# Minibinder variants against ribosomal protein uS17

The target is bacterial uS17, an RNA-binding protein of the small ribosomal subunit. The site spans several strands and neighbouring loops, where basic and hydrophobic side chains lie close together.

Target sequence: MNENKTERNDRRVFRGVVVSDKMAKTRVIRVERTTRHAAYSKTQRSHEKFHAHDEANESKAGDTVEITSTRPLSSLKRWRISRIIEKAKV

Starting binder, 93 residues: DRYERRLTRLEKRVSRMLNEIADAYEAGKMSPSFRRRQKRRIYRAMRDVRAFQREMIRMIRRASGRRRRRYRILKEDADDLEDILRDLLEMLQ

Modelled complex:
């Protein structure tokens, strides 16, 4: 079954800032937020680091990017950069 | 199942290392002693990931059908963990 294109954010989609671009086609992304824990309803800016593939090898440290999971969301979370939302200012 | 739980534990270890090392990297707080300590953590984790990979290779050879496919997925996920660990070593340079 093929879902509609509007289902591209169907699994997990996060926004974050590129922390490291030292490696070819691989980025470390800082994702802030998404922490509506029942006990901490507005609380935290929990920052979590993600390891994401950047096939285009174009994103750089400081860029704001969107990442998506590339596998079913069980215990096997893999991420790729789906687009650069905002380039860092020099 | 037991292999999935083992992989999940390895993933959690690597995730904690990624978060700690990337925090230090962003903050510019990578002292020589921190680098040495994190490199040791990475090498220990790498050893455990490689042991898991070897076990998955054995299971792939012995299995067929859906079970073989499952073991291949677990092995591929371990390969990703190894790649992350190598990238963390690069960030520590």
């Amino acid at each position: 079954m093929n879902e509609n294109k509007t289902e591209r954010n169907d699994r997990r989609v996060f926004r974050g800032v590129v922390v490291s671009d030292k490696m070819a086609k691989t980025r470390v992304i800082r994702v802030e937020r998404t922490t509506r824990h029942a006990a901490y309803s507005k609380t935290q800016r929990s920052h979590e680091k993600f390891h994401a593939h950047d096939e285009a090898n174009e994103s750089k440290a400081g860029d704001t990017v969107e990442i998506t999971s590339t596998r079913p969301l069980s215990s096997l979370k893999r991420w790729r950069i789906s687009r650069i939302i905002e380039k860092a200012k020099v | 199942d037991r292999y999935e739980r083992r992989l999940t534990r390895l993933e959690k270890r690597v995730s904690r290392m990624l978060n700690e090392i990337a925090d230090a990297y962003e903050a510019g707080k990578m002292s020589p002693s921190f680098r040495r300590r994190q490199k040791r953590r990475i090498y220990r984790a790498m050893r455990d990931v490689r042991a898991f990979q070897r076990e998955m290779i054995r299971m792939i050879r012995r299995a067929s059908g859906r079970r073989r496919r499952r073991y291949r997925i677990l092995k591929e996920d371990a390969d990703d963990l190894e790649d992350i660990l190598r990238d963390l070593l690069e960030m520590l340079q």

Binder helix 1 lies against target Val19, Ser20, Val28, Arg30 and Lys49, while helix 3 reaches target Lys22, Met23, His51, Arg71 and Arg78. All structures and effects on binding described here come from computational prediction, not from experiment. Mutations always refer to the binder, and each variant is built on and compared with the running best, initially the starting design.

## Variant 1

Ala22Glu, Glu26Gln and Met91Leu together have a strongly negative predicted effect. No reliable pose emerges, leaving only the earlier contacts to interpret. Binder Glu26 forms salt bridges with target Arg30 and Lys49, which neutral glutamine cannot retain. Glutamate may also be too bulky where Ala22 meets target Lys49, and leucine reshapes the side chain touching target Ser20.

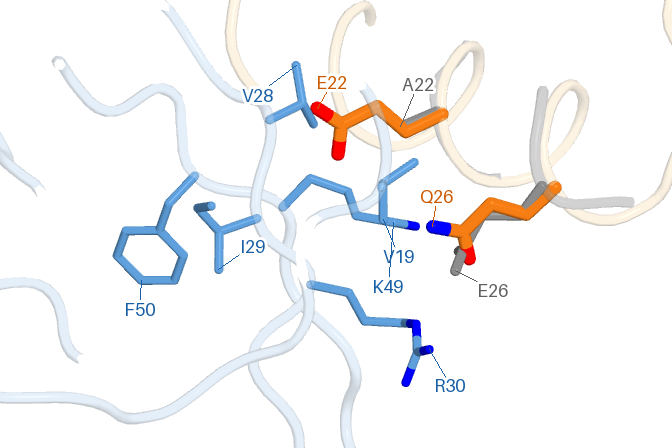
Glu26Gln and Ala22Glu, laid onto the earlier pose near target Val19, Arg30 and Lys49, with old side chains gray, new ones orange and target residues blue. Throughout, dashed lines are the polar contacts of just the one model drawn; only those that persist from model to model count as bonds in the text.

## Variant 2

With Ser15Ala, Asp23Glu and Glu76Arg, predicted affinity falls sharply, and the binder cannot be placed with confidence. Glu76Arg puts a positive charge where a salt bridge to target Arg71 stood, plausibly causing repulsion. Asp23Glu lengthens the acid paired with target Lys49, while binder Ser15 has no persistent contact to lose.

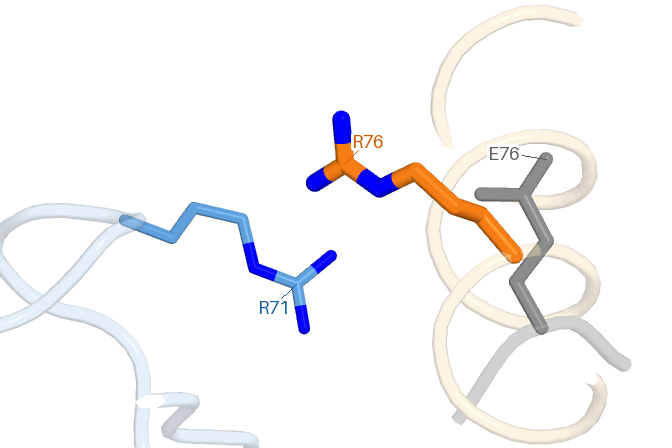
Glu76Arg beside target Arg71.

## Variant 3

Leu18Met, Asp87Glu and Gln93Ile cause a large fall in predicted affinity. The pose becomes uncertain. In the running best, Leu18 rests against target Val28 and Lys49, Asp87 touches target Met23 and hydrogen-bonds to His51, and Gln93 grazes target Lys22. A longer acid at 87 may misplace that hydrogen bond, although its effect is not isolated.

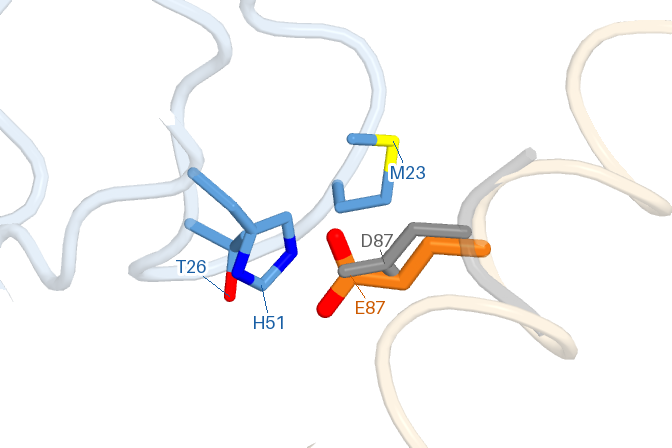
Asp87Glu, overlaid on the earlier pose with target Met23, Thr26 and His51.

## Variant 4

For Asn19Gln and Asp80Glu, the predicted effect is positive. Each adds a methylene while keeping its contacts: Gln19 still hydrogen-bonds to the backbone of target Lys49, and Glu80 still forms a salt bridge with target Arg78. Elsewhere, binder Asp87 gains a hydrogen bond to target Thr26, and binder Met91 reaches target Val28. The extra length may let the helices settle more favorably. Both mutations enter the running best.

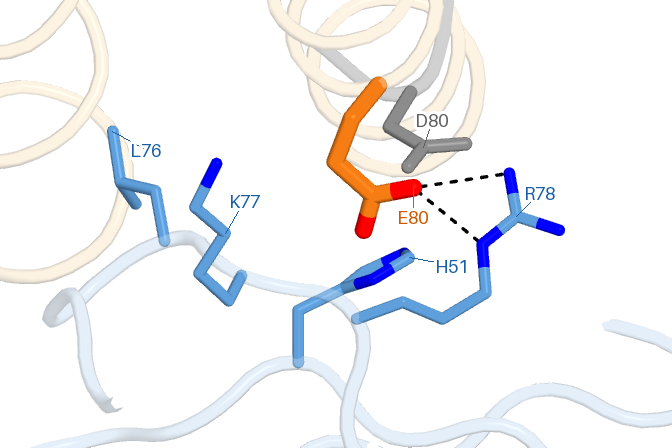
Asp80Glu with target His51, Leu76, Lys77 and Arg78.

## Variant 5

Combining Tyr25Phe, Glu26Lys and Met91Ala makes predicted affinity fall steeply. The model finds no dependable placement. Charge reversal at 26 is a likely contributor, since lysine would face target Arg30 and Lys49. The variant also removes the hydroxyl from the ring beside target Val19, Ser20 and Lys22, and truncates the methionine touching target Ser20 and Val28.

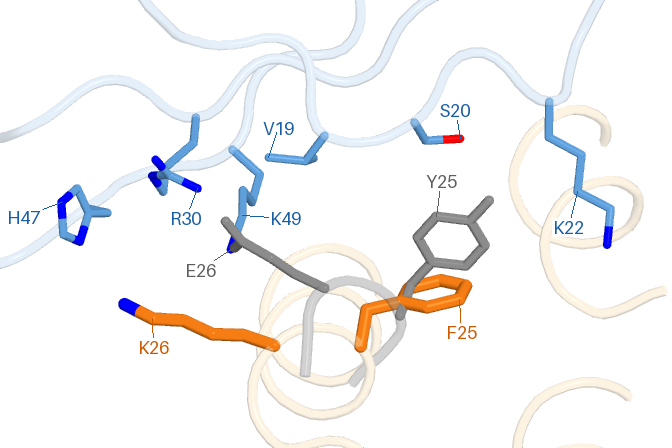
Glu26Lys and Tyr25Phe on the earlier pose, near target Val19, Ser20, Arg30 and Lys49.

## Variant 6

The predicted effect of Ala22Tyr, Glu80Arg and Ile84Lys is strongly negative. With the pose unresolved, any explanation is tentative. Arginine at 80 could repel target Arg78, and lysine at 84 buries a charge where isoleucine meets target His51 and Leu76. Tyrosine may crowd the space that Ala22 occupies against target Lys49.

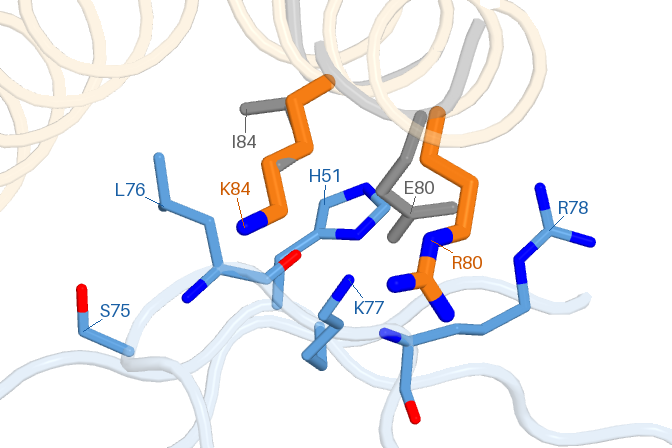
Glu80Arg and Ile84Lys, superposed on the earlier pose near target His51, Leu76 and Arg78.

## Variant 7

Gln19Asn, Asp83Glu and Met91Leu bring a large fall in predicted affinity, with no trustworthy pose. Asparagine at 19 already bonds to the target Lys49 backbone in the starting design, and binder Asp83 only skims target His51 and Arg78. Met91Leu, shared with variant 1, is a suspect: branched leucine may fit target Ser20 and Val28 less well than flexible methionine.

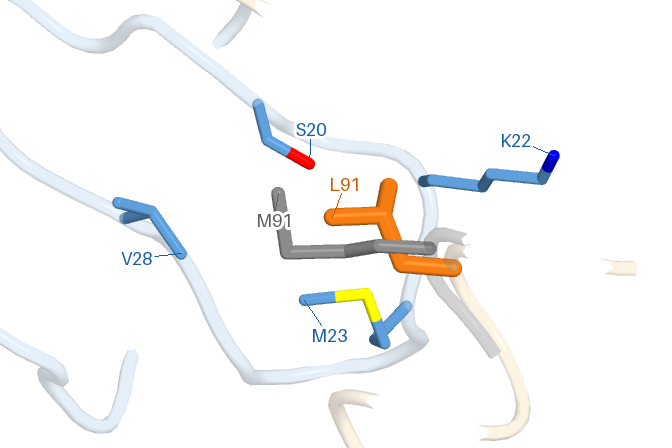
Met91Leu on the earlier pose, with target Ser20, Lys22, Met23 and Val28.

## Variant 8

With Glu11Asp, Leu18Phe and Asp83Glu, predicted affinity rises. Where Leu18 touches only target Lys49 in the running best, Phe18 also covers Val28, Phe50 and His51, a surface suited to a broad ring. Binder Glu83 now reaches target Arg78 in a salt bridge, and Asp11 keeps the contact with target Leu76.

Binder Asp77 also gains a hydrogen bond to target Ser74, while binder Ser15 loses touch with target Leu76. The ring and the new salt bridge may both contribute, and all three mutations are carried forward.

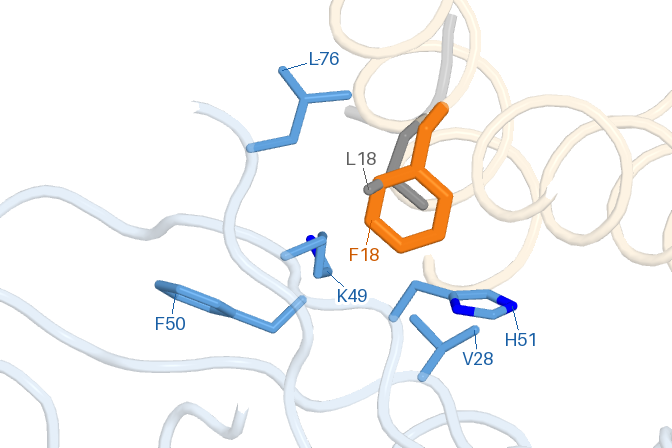
Leu18Phe among target Val28, Lys49, Phe50 and His51.

## Variant 9

Gln19Arg, Tyr25Ala and Asp77Asn have a large negative predicted effect. Arg19 loses the backbone hydrogen bond and only brushes target Lys49, whose charge may repel it. Ala25 no longer reaches target Ser20. Asn77 stays against target Leu76 but trades the Ser74 hydrogen bond for a backbone-mediated one with Arg78. A new salt bridge from binder Asp11 to target Arg78 apparently does not compensate.

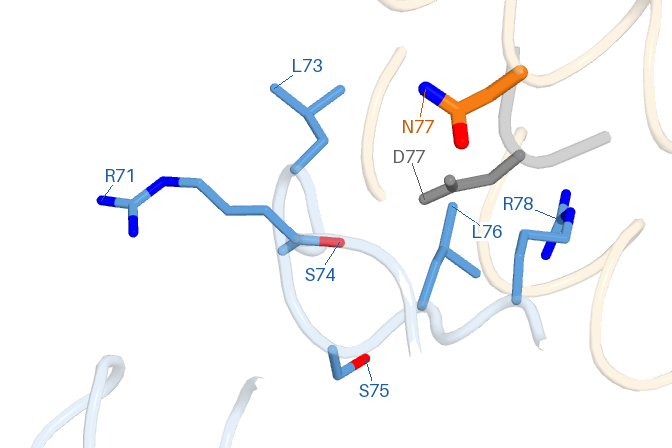
Asp77Asn near target Ser74, Leu76 and Arg78.

## Variant 10

After Leu7Gly and Gln19Glu, predicted affinity falls. Both positions lose stable contact: residue 7 with target Leu76, and residue 19 with target Lys49. Glutamate lacks the amide hydrogen-bond donor of glutamine, which may explain the lost backbone bond despite the attractive charge nearby. Glycine could also loosen helix 1.

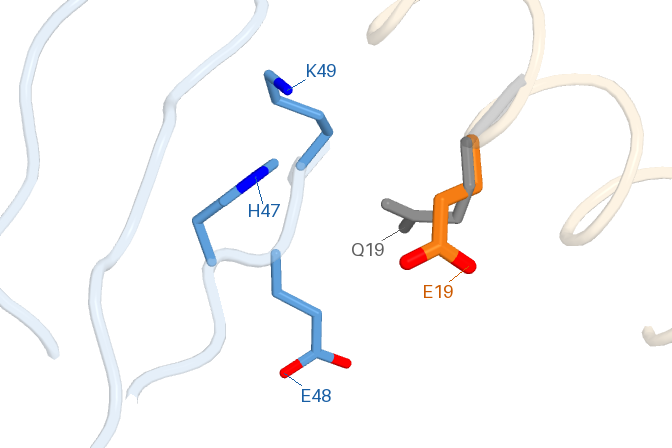
Gln19Glu beside target His47, Glu48 and Lys49.

## Variant 11

Phe18His and Ile84Leu send predicted affinity sharply down, and the binder shifts position. His18 hydrogen-bonds to target Thr26 instead of covering the patch around Phe50, while residue 84 moves from target His51 to Arg78. Binder Gln19 and Ala22 both leave target Lys49, although new hydrogen bonds form elsewhere. The smaller, more polar ring may anchor helix 1 less effectively.

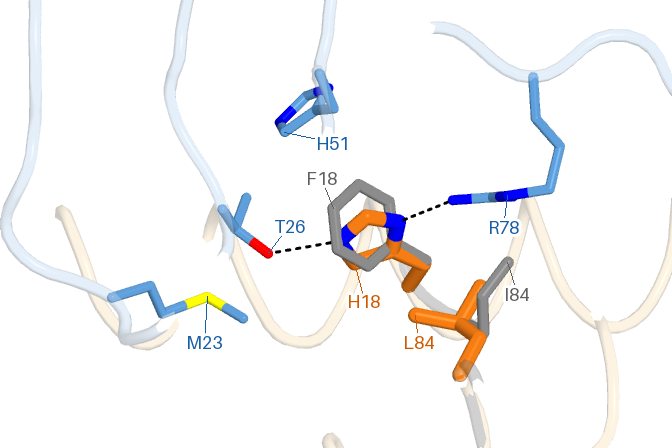
Phe18His and Ile84Leu with target Met23, Thr26, His51 and Arg78, the old binder laid onto the new pose.

## Variant 12

For Phe18Met, Asp77Ile and Glu80Gln, the predicted effect is strongly negative. No credible binding arrangement results. Methionine gives up the flat ring against target Val28, Lys49, Phe50 and His51, and isoleucine cannot keep the side-chain hydrogen bond to target Ser74. Glutamine removes the charge paired with target Arg78, but these losses cannot be weighed separately.

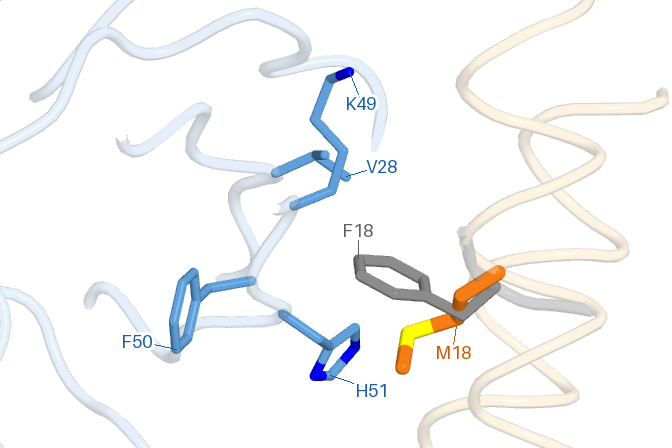
Phe18Met, placed on the earlier pose against target Val28, Lys49, Phe50 and His51.

## Variant 13

Phe18Leu, Glu76Asp and Glu90Pro produce a steep fall in predicted affinity and an unreliable pose. Proline may distort the end of helix 3, where Glu90 touches target Met23 and has a backbone-mediated hydrogen bond with Lys22. Leucine reduces the cover over the target Phe50 patch, while binder Glu76 no longer has a lasting contact to disturb.

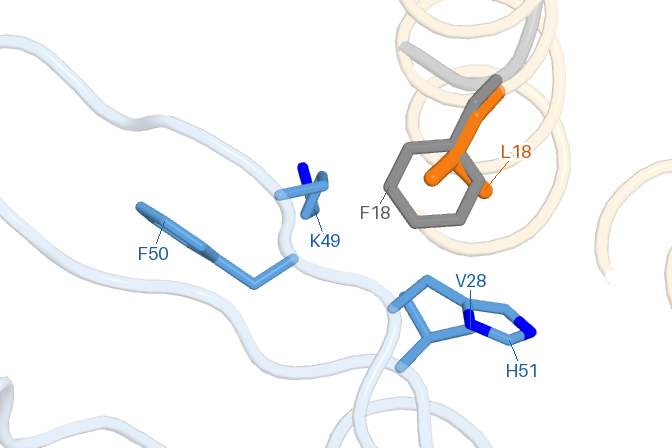
Phe18Leu on the earlier pose, facing target Val28, Lys49, Phe50 and His51.

## Variant 14

Leu7Glu, Lys39Thr and Leu81Phe leave predicted affinity essentially unchanged. Residue 7 exchanges contact with target Leu76 for a salt bridge to Lys77, Phe81 meets target Leu76 as leucine does, and residue 39 in helix 2 stays off the interface. Binder Asp77 loses its hydrogen bond to target Ser74, so gains and losses may cancel. The running best is retained.

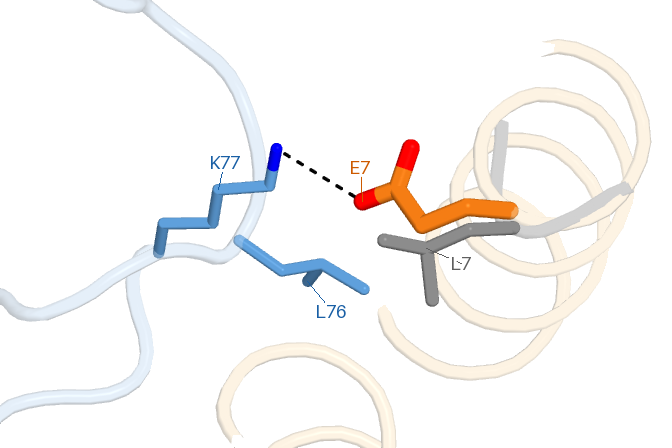
Leu7Glu next to target Leu76 and Lys77.

## Variant 15

With Asp77Leu, Ile84Asn and Asp87Tyr, the predicted effect is large and negative. The complex is too uncertain to assign new contacts. The variant removes the aspartates that hydrogen-bond to target Ser74 and His51, and puts a polar amide where Ile84 leans on His51. Tyrosine may also be too large beside target Met23.

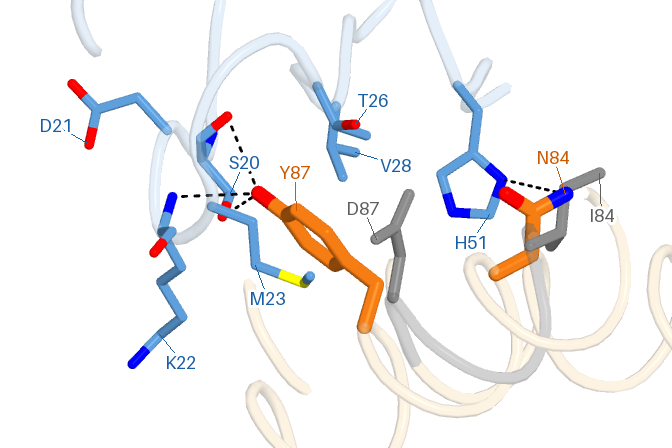
Asp87Tyr and Ile84Asn near target Met23, Thr26 and His51.

## Variant 16

Ser15Lys, Glu80Leu and Gln93Glu make predicted affinity rise. Leu80 gives up the salt bridge and lies against target Arg78, probably along its aliphatic portion. Binder Glu83 keeps its own bridge to that arginine and gains contact with target His51, so a second acid may be unnecessary. Glu93 turns a glancing contact with target Lys22 into a backbone-mediated hydrogen bond, while Lys15 has no stable partner. All three mutations join the running best.

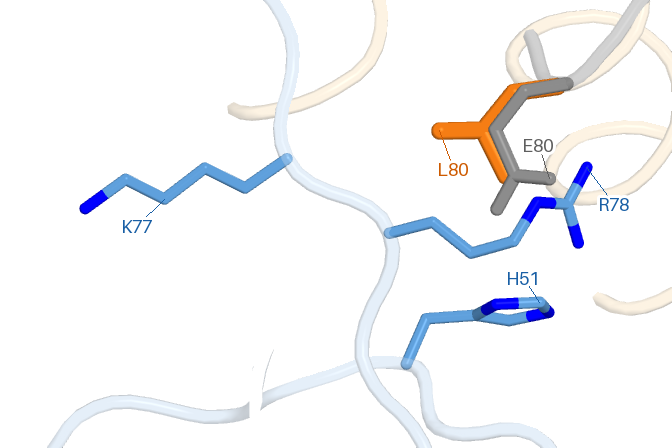
Glu80Leu with target His51, Lys77 and Arg78.

## Variant 17

Predicted affinity with Ala22Asp, Leu80Glu and Met91Tyr falls heavily, and no convincing pose remains. Glutamate at 80 is accommodated against target Arg78 in earlier designs, which points toward the other mutations. Aspartate may fit poorly where Ala22 meets target Lys49, and tyrosine may overfill the space between target Met23 and Val28.

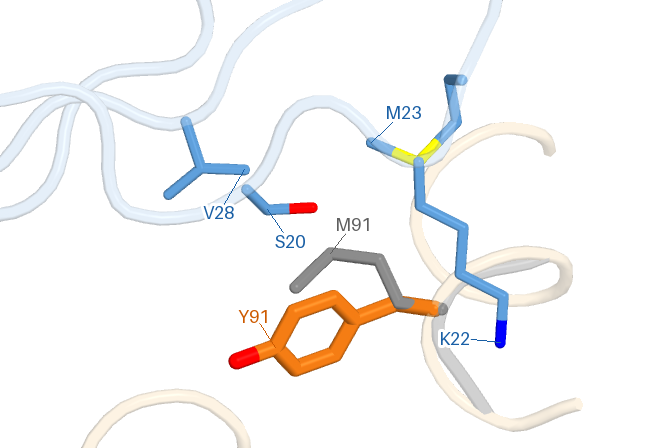
Met91Tyr, overlaid on the earlier pose near target Met23 and Val28.

## Variant 18

Asp11Leu, Phe18Leu and Ile84Leu have a strongly negative predicted effect. Leu18 keeps target Val28, Lys49 and Phe50 but loses His51, while Leu11 and Leu84 retain target Leu76 and His51, respectively. Binder Gln19 and Glu26 lose packing against target Lys49, although binder Glu76 and Asp77 gain salt bridges to target Arg71. Losing the ring may matter, but these contacts do not fully explain so large a fall.

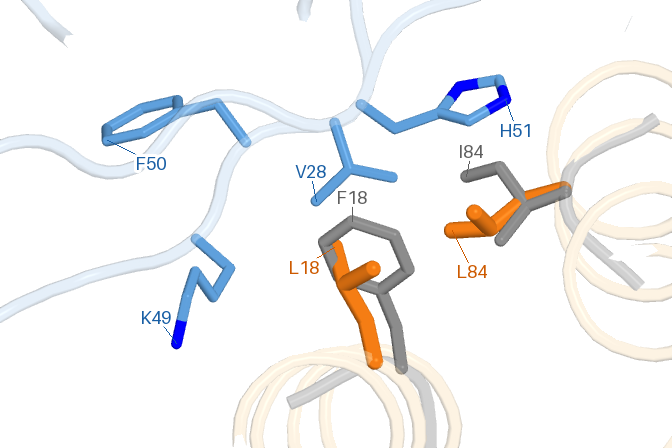
Phe18Leu and Ile84Leu with target Val28, Lys49, Phe50 and His51.

## Variant 19

With Asp87Val, Glu90Ser and Met91Ala, predicted affinity falls far, and the binder's placement is uncertain. Valine cannot reproduce the hydrogen bonds from Asp87 to target Thr26 and His51. Serine and alanine shorten side chains that touch target Met23 and, for Met91, Val28. Together, the changes probably release the end of helix 3.

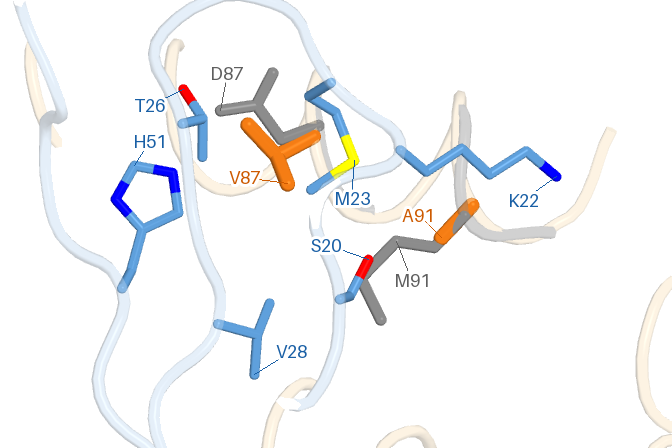
Asp87Val and Met91Ala on the earlier pose, near target Met23, Thr26, Val28 and His51.

## The final design and what the target favors

Variant 16 is the overall best, with a confidently modelled interface and a large rise in predicted affinity over the start. It carries Glu11Asp, Ser15Lys, Leu18Phe, Asn19Gln, Asp80Leu, Asp83Glu and Gln93Glu.

Final sequence: DRYERRLTRLDKRVKRMFQEIADAYEAGKMSPSFRRRQKRRIYRAMRDVRAFQREMIRMIRRASGRRRRRYRILKEDADLLEEILRDLLEMLE

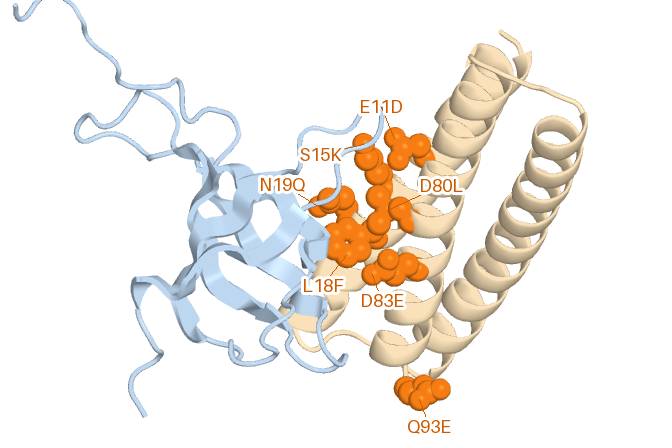
The final complex, with the target pale blue, the binder pale orange and side chains that differ from the start as orange spheres.

Because mutations are always combined, preferences at single positions remain inferences. On binder helix 1, the predictions favor phenylalanine at 18 over target Val28, Lys49, Phe50 and His51, and a neutral amide at 19 for the Lys49 backbone. They also favor a small residue at 22, tyrosine at 25 against target Ser20, and acids at 23 and 26 facing target Lys49 and Arg30.

On helix 3, they favor Asp77 near target Ser74, Leu80 and Glu83 sharing target Arg78, and Ile84 against target His51. Binder Asp87 supplies hydrogen bonds to target Thr26 and His51, flexible Met91 fits target Met23 and Val28, and Glu90 and Glu93 engage target Lys22.

The predictions disfavor positive charges directly facing the target's arginines and lysines, larger residues at 22, replacements for Met91, smaller or polar substitutes for Phe18, and proline near the end of helix 3. Additional salt bridges alone do not ensure a rise in predicted affinity; this site appears to need well-placed acids combined with close hydrophobic packing.